Scientist: A tryptophan in a target loop is the landmark of this site, on phosphoribosylglycinamide formyltransferase from an Acidobacteriota bacterium.

The target sequence is MSKLQKSEEREERVLAKLREICLALPGAREVRTWGHPTFQAGKKSFAVLEQYNGHLCICFKATLALQQLLIEDPRFFKSPYIGHQGWVSLIADRRPNWKEVQRLVRESHSLVSLFKPRSRMA

The starting minibinder is SPEELDAIGEELAERRDDEDVDALRAYIALDYLREAYDRAEANGGEPPTPEEFRARAERLLREEAEQ

Colleague: All structures and outcomes here are model predictions, untested by experiment. That tryptophan is Trp34, and the binder's second helix runs between it and the target's Tyr81. Every mutation is in the binder, and each trial is compared with the baseline, the best design so far.

Scientist: With Glu10 to Asp, Ile28 to Asn and Asp31 to Val, would the binder lose grip?

Colleague: No, its predicted grip stays about the same, so the baseline stands. Val31 removes a negative charge near target Glu50, while Asn28 trades contact with target Val48 and Glu50 for hydrogen bonds to Thr33 and Thr38. Asp10 leaves target His84 and bonds to Tyr81's backbone. Gains and losses may cancel.

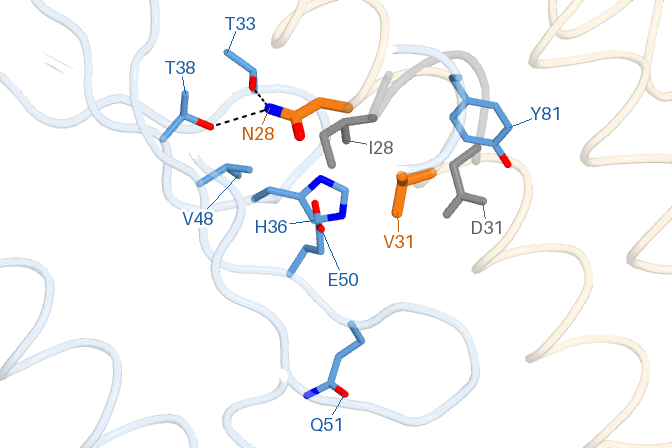
Ile28 to Asn and Asp31 to Val near target Thr33, Glu50 and Tyr81, with old side chains gray, new ones orange and target residues blue. These views use one predicted model apiece and draw its polar contacts as dashes; a bond that most other predictions lack is treated as absent in the text.

Scientist: Would Glu10 to Asp, Asp17 to Trp and Arg34 to Tyr be a step backward?

Colleague: Yes, predicted binding worsens greatly, with no reliable placement of the binder. Losing Arg34's hydrogen bond to target Tyr81 could matter, as could added bulk near target Gln85.

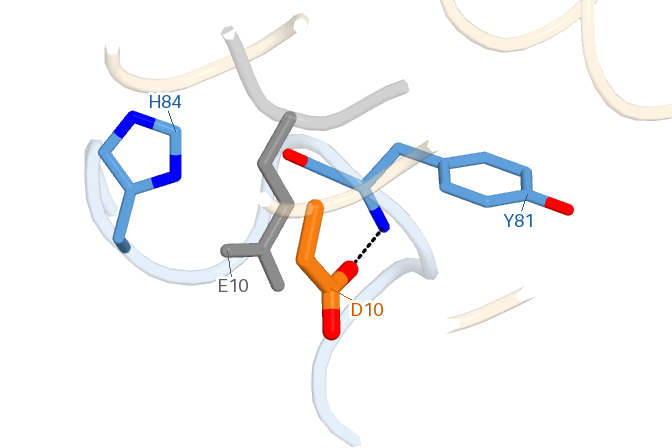
Glu10 to Asp beside target Tyr81 and His84.

Scientist: Are Leu24 to Ile, Glu35 to Gln and Glu64 to Ile expected to enhance or reduce affinity?

Colleague: They are expected to enhance it greatly, and all enter the baseline. Ile24 keeps leucine's contacts with target Ser45, Val48, Cys59 and Trp87, but leaves Phe46 and Ala47. Ile64 replaces a hydrogen bond to target Trp34 with packing that may suit the broad ring. Gln35 only grazes the target, though no mutation can take sole credit.

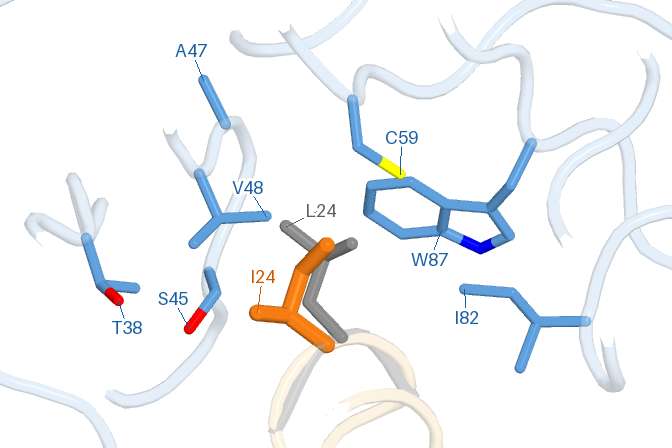
Leu24 to Ile among target Ser45, Val48, Cys59 and Trp87.

Scientist: Would Asp20 to Gly with Asp31 to Val loosen the grip?

Colleague: No, the modelled grip tightens, and both are kept. Gly20's backbone bonds to target Lys44, although binder Asp17 loses its salt bridge there. Val31 lies against target Tyr52 and Tyr81, plausibly relieving aspartate's repulsion from Glu50.

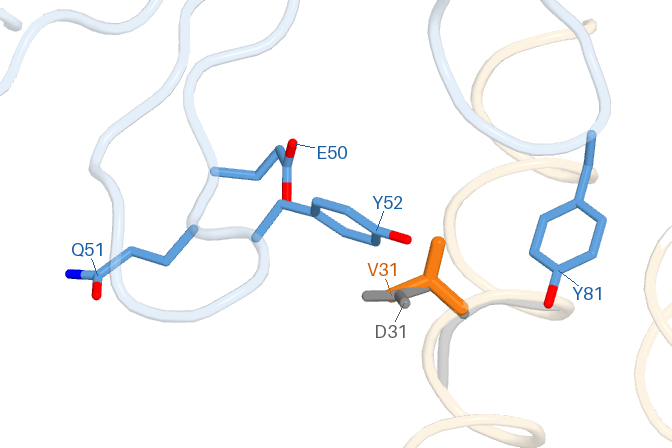
Asp31 to Val near target Glu50, Tyr52 and Tyr81.

Scientist: Would Ala13 to Gln with Ile24 to Met set the binder back?

Colleague: Yes, predicted binding is far worse, and the docking becomes uncertain. Flexible methionine may fit poorly between target Val48 and Trp87, or glutamine may crowd Tyr81 and Ile82, which alanine only brushed.

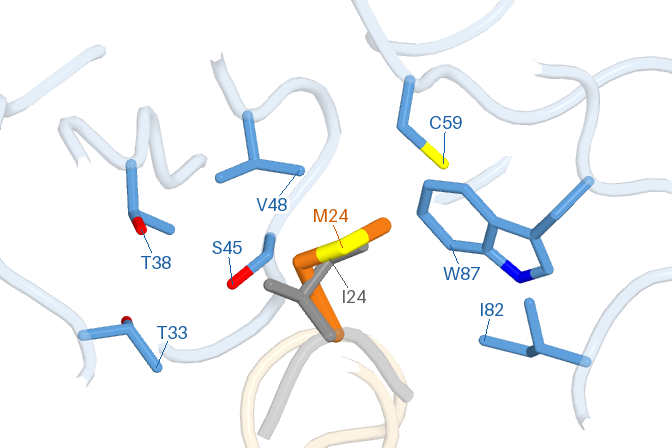
Ile24 to Met near target Val48, Ile82 and Trp87.

Scientist: Which way should affinity move with Tyr27 to Met, Gln35 to Arg and Gly45 to Glu?

Colleague: It is expected to fall, so the baseline holds. Met27 gives up tyrosine's hydrogen bond to target Glu50 but reaches Cys59. Arg35 bonds to the backbone of target Gln51, and binder Glu45 makes no lasting contact. The contacts leave the cause unclear.

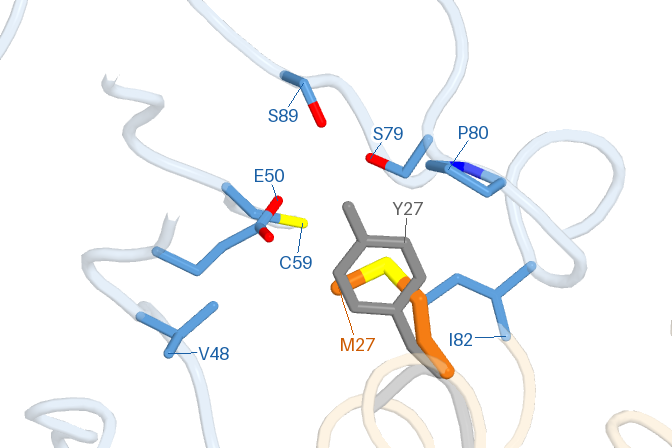
Tyr27 to Met near target Glu50, Cys59, Pro80 and Ile82.

Scientist: Would a variant carrying Glu10 to Trp and Ile24 to Thr lose grip?

Colleague: Yes, its predicted grip loosens sharply, and it finds no dependable position. Threonine puts a hydroxyl in the greasy patch at target Val48 and Trp87, while tryptophan may be too bulky where glutamate met target Tyr81 and His84.

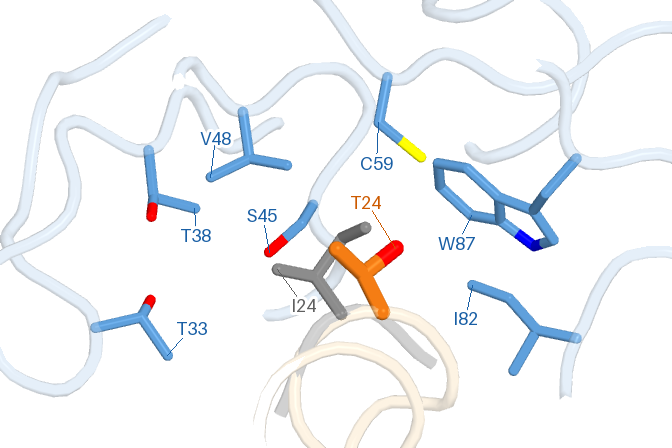
Ile24 to Thr, overlaid on the earlier design's pose, near target Val48 and Trp87.

Scientist: Would Ala13 to Glu with Glu14 to Leu be a step backward?

Colleague: Yes, a large one in the predictions. Glu13 takes over Glu14's hydrogen bond to target His84, while Leu14 merely rests against it. Binder Asp17 and Gly20 lose their contacts with target Gln85 and Lys44, suggesting the first helix shifts unfavorably.

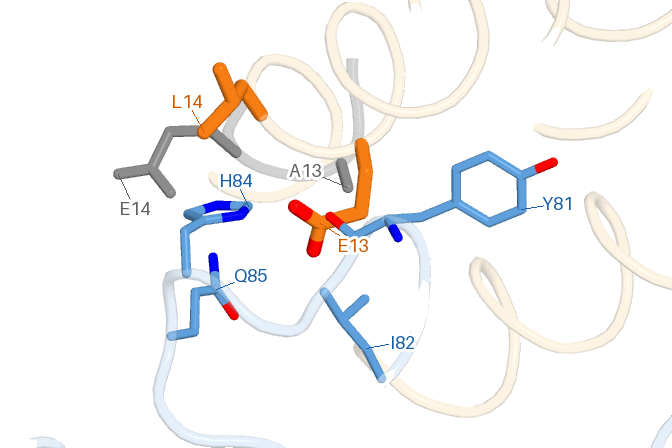
Ala13 to Glu and Glu14 to Leu beside target Tyr81, Ile82 and His84.

Scientist: Is Arg16 to Met with Tyr27 to Met expected to be enhancing or reducing?

Colleague: It is expected to be enhancing, and both join the baseline. Met27 again exchanges the bond to target Glu50 for contact with Cys59, keeping Pro80 and Ile82, largely nonpolar surroundings that may suit it. Position 16 has no lasting contact before or after. The earlier setback with Met27 may therefore reflect its companions, though neither trial isolates it.

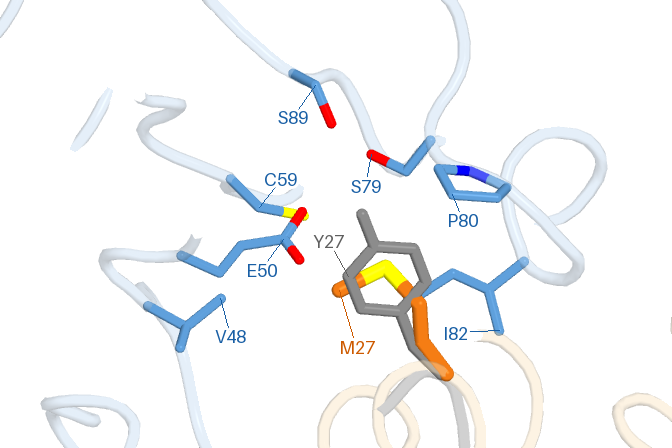
Tyr27 to Met beside target Cys59, Pro80 and Ile82.

Scientist: Would Ile24 to Ala, Val31 to Asp and Ile64 to Glu weaken its hold?

Colleague: Yes, the computed hold weakens greatly. Ala24 keeps target Trp87 but cannot reach Ser45 or Val48. Asp31 again brings negative charge near target Glu50, and Glu64 swaps packing against target Trp34 for a hydrogen bond. Each could contribute.

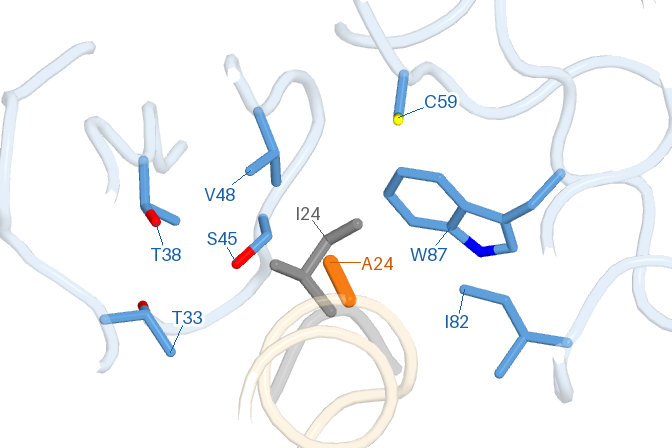
Ile24 to Ala near target Ser45, Val48 and Trp87.

Scientist: Would Ile24 to Ala with Ile28 to Thr be a step backward?

Colleague: Yes, predicted binding is much worse. Ala24 loses the same contacts, and Thr28 leaves target Trp34 while bonding to Glu50. That bond apparently cannot repay the lost nonpolar surface.

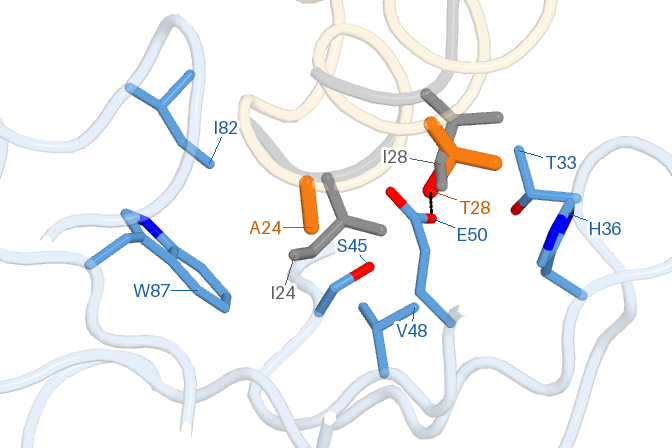
Ile24 to Ala and Ile28 to Thr near target His36, Val48, Glu50 and Trp87.

Scientist: What is expected of affinity with Asp17 to Ala and Leu30 to Trp?

Colleague: A large reduction is expected. Ala17 scarcely reaches target Gln85, where aspartate rested. Trp30 meets target Tyr81 as leucine did, so its bulk brings no new partner.

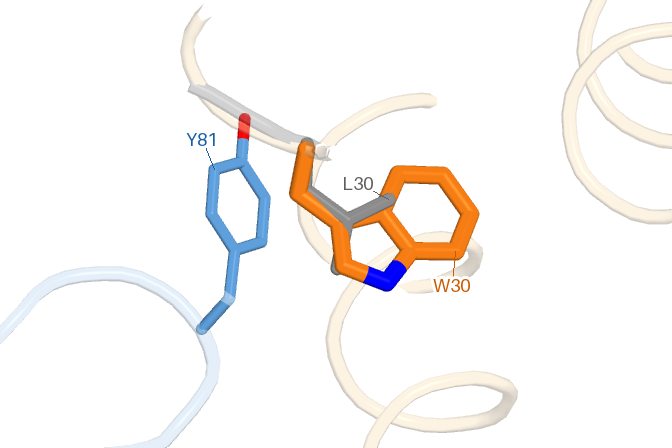
Leu30 to Trp beside target Tyr81.

Scientist: With Asp17 to Lys, Leu30 to Phe and Leu60 to Val, would the grip slip?

Colleague: Yes, considerably, in the predictions. Lys17 and Phe30 keep their target partners, Gln85 and Tyr81, but the shorter Val60 loses target Trp34. That gap may matter, as may the charge reversal at 17.

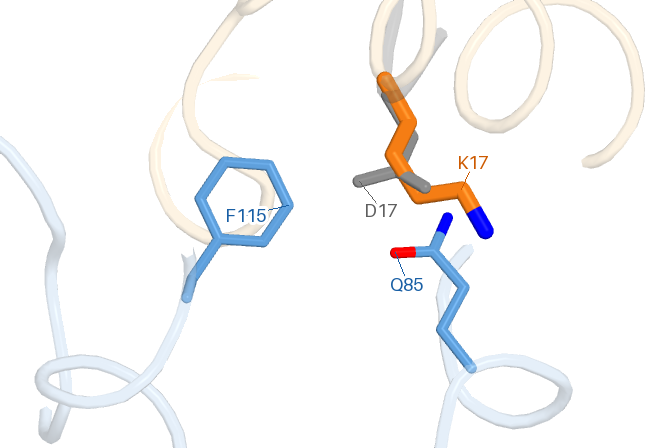
Asp17 to Lys near target Gln85 and Phe115.

Scientist: Would Asp6 to Leu with Asp17 to Asn set things back?

Colleague: No, predicted binding more or less stands still, and the baseline is unchanged. Leu6 settles against target Tyr81, which aspartate only grazed, while binder Arg34 loses its bond there. Asn17 keeps target Gln85, suggesting a negative charge is not essential at 17.

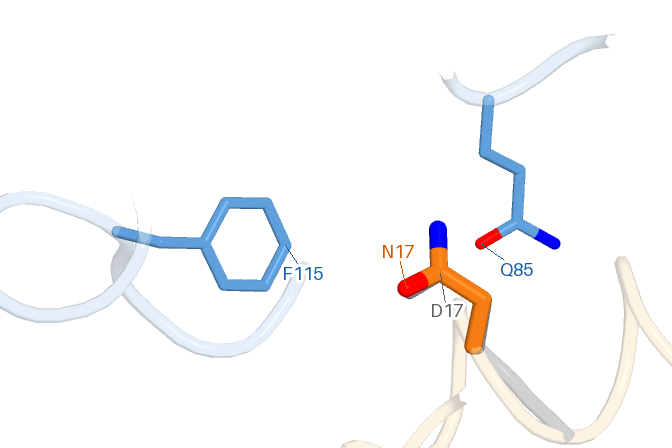
Asp17 to Asn near target Gln85 and Phe115.

Scientist: Should Asp6 to Trp with Asp22 to His raise or lower affinity?

Colleague: It is expected to lower it greatly, leaving no trustworthy binding arrangement. Asp22 bonded to both the side chain and backbone of target Ser45, which histidine may be unable to copy. Trp6 could also crowd target Tyr81.

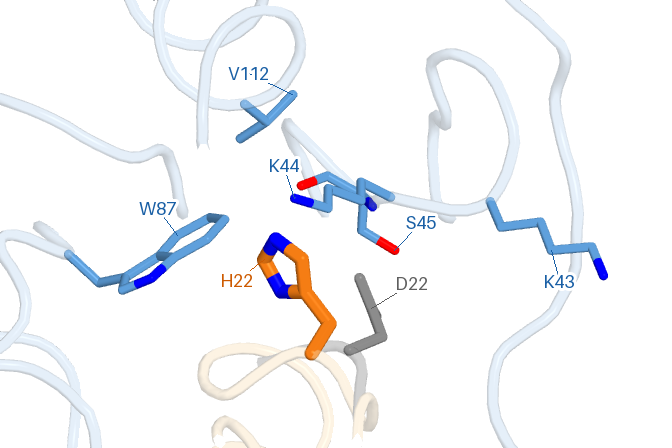
Asp22 to His, overlaid on the earlier design's pose, near target Lys44 and Ser45.

Scientist: Would Leu30 to Ala with Leu60 to Ile cost it grip?

Colleague: Yes, the modelled grip loosens a great deal. Ala30 still touches target Tyr81 and Ile60 target Trp34, but perhaps less snugly than the leucines. Binder Arg34 also loses its bond to Tyr81, though that happened earlier with little overall change.

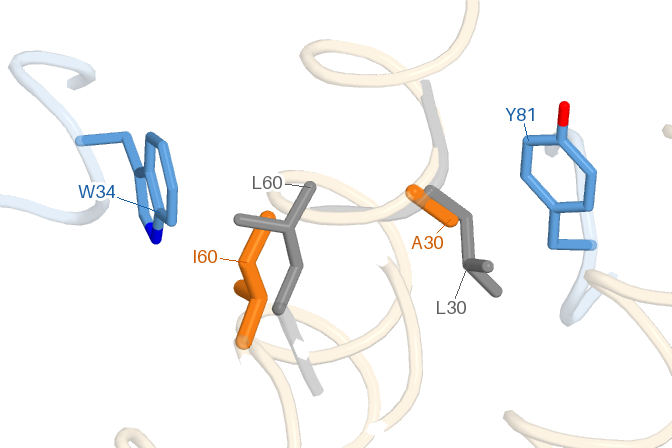
Leu30 to Ala and Leu60 to Ile beside target Tyr81 and Trp34.

Scientist: Would Ala13 to Val with Gln35 to Asn be a step backward?

Colleague: Yes, predicted binding worsens. Val13 touches target Ile82 instead of Tyr81, and Asn35 loses glutamine's faint contacts. Binder Asp17 and Ile64 leave target Gln85 and Trp34, perhaps because the larger residue at 13 nudges the binder.

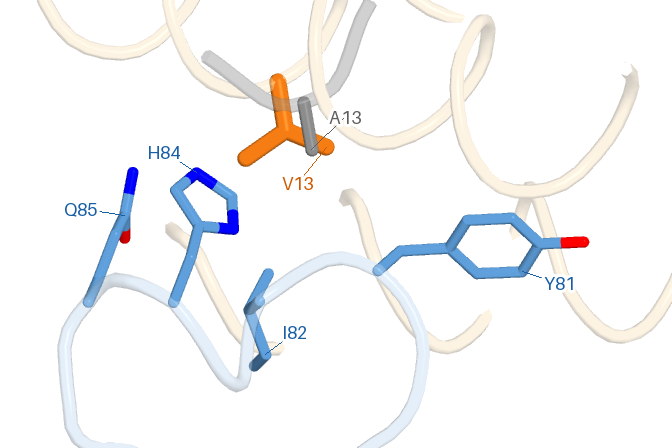
Ala13 to Val near target Tyr81, Ile82 and Gln85.

Scientist: Which design comes out best?

Colleague: The baseline carrying Met16, Gly20, Ile24, Met27, Val31, Gln35 and Ile64. It is predicted to bind far better than the start, with a confidently modelled interface.

Its sequence is SPEELDAIGEELAERMDDEGVDAIRAMIALVYLRQAYDRAEANGGEPPTPEEFRARAERLLREIAEQ

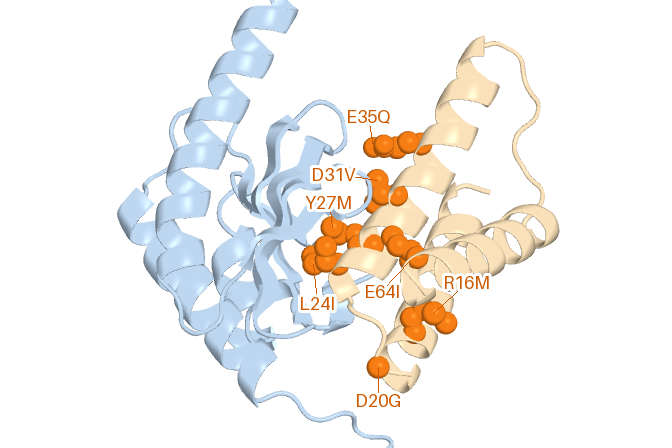
The final complex, with the target pale blue, the binder pale orange and side chains that differ from the start as orange spheres.

Scientist: What does this target want from a binder?

Colleague: The predictions favor a nonpolar face on the second helix: Ile24 against target Val48 and Trp87, Met27 against Cys59, Pro80 and Ile82, and Leu30 and Val31 against Tyr81. Binder Ile28, Tyr32, Leu60 and Ile64 surround target Trp34. Around this core they favor hydrogen bonds from binder Asp22, Glu14 and Arg34 to target Ser45, His84 and Tyr81 respectively, with small Ala13 and aspartate or asparagine at 17.

They disfavor negative charge at 31, smaller, polar or more flexible side chains at 24, larger ones at 13, and replacing the leucines at 30 and 60. Since mutations always come in groups here, each preference remains an inference.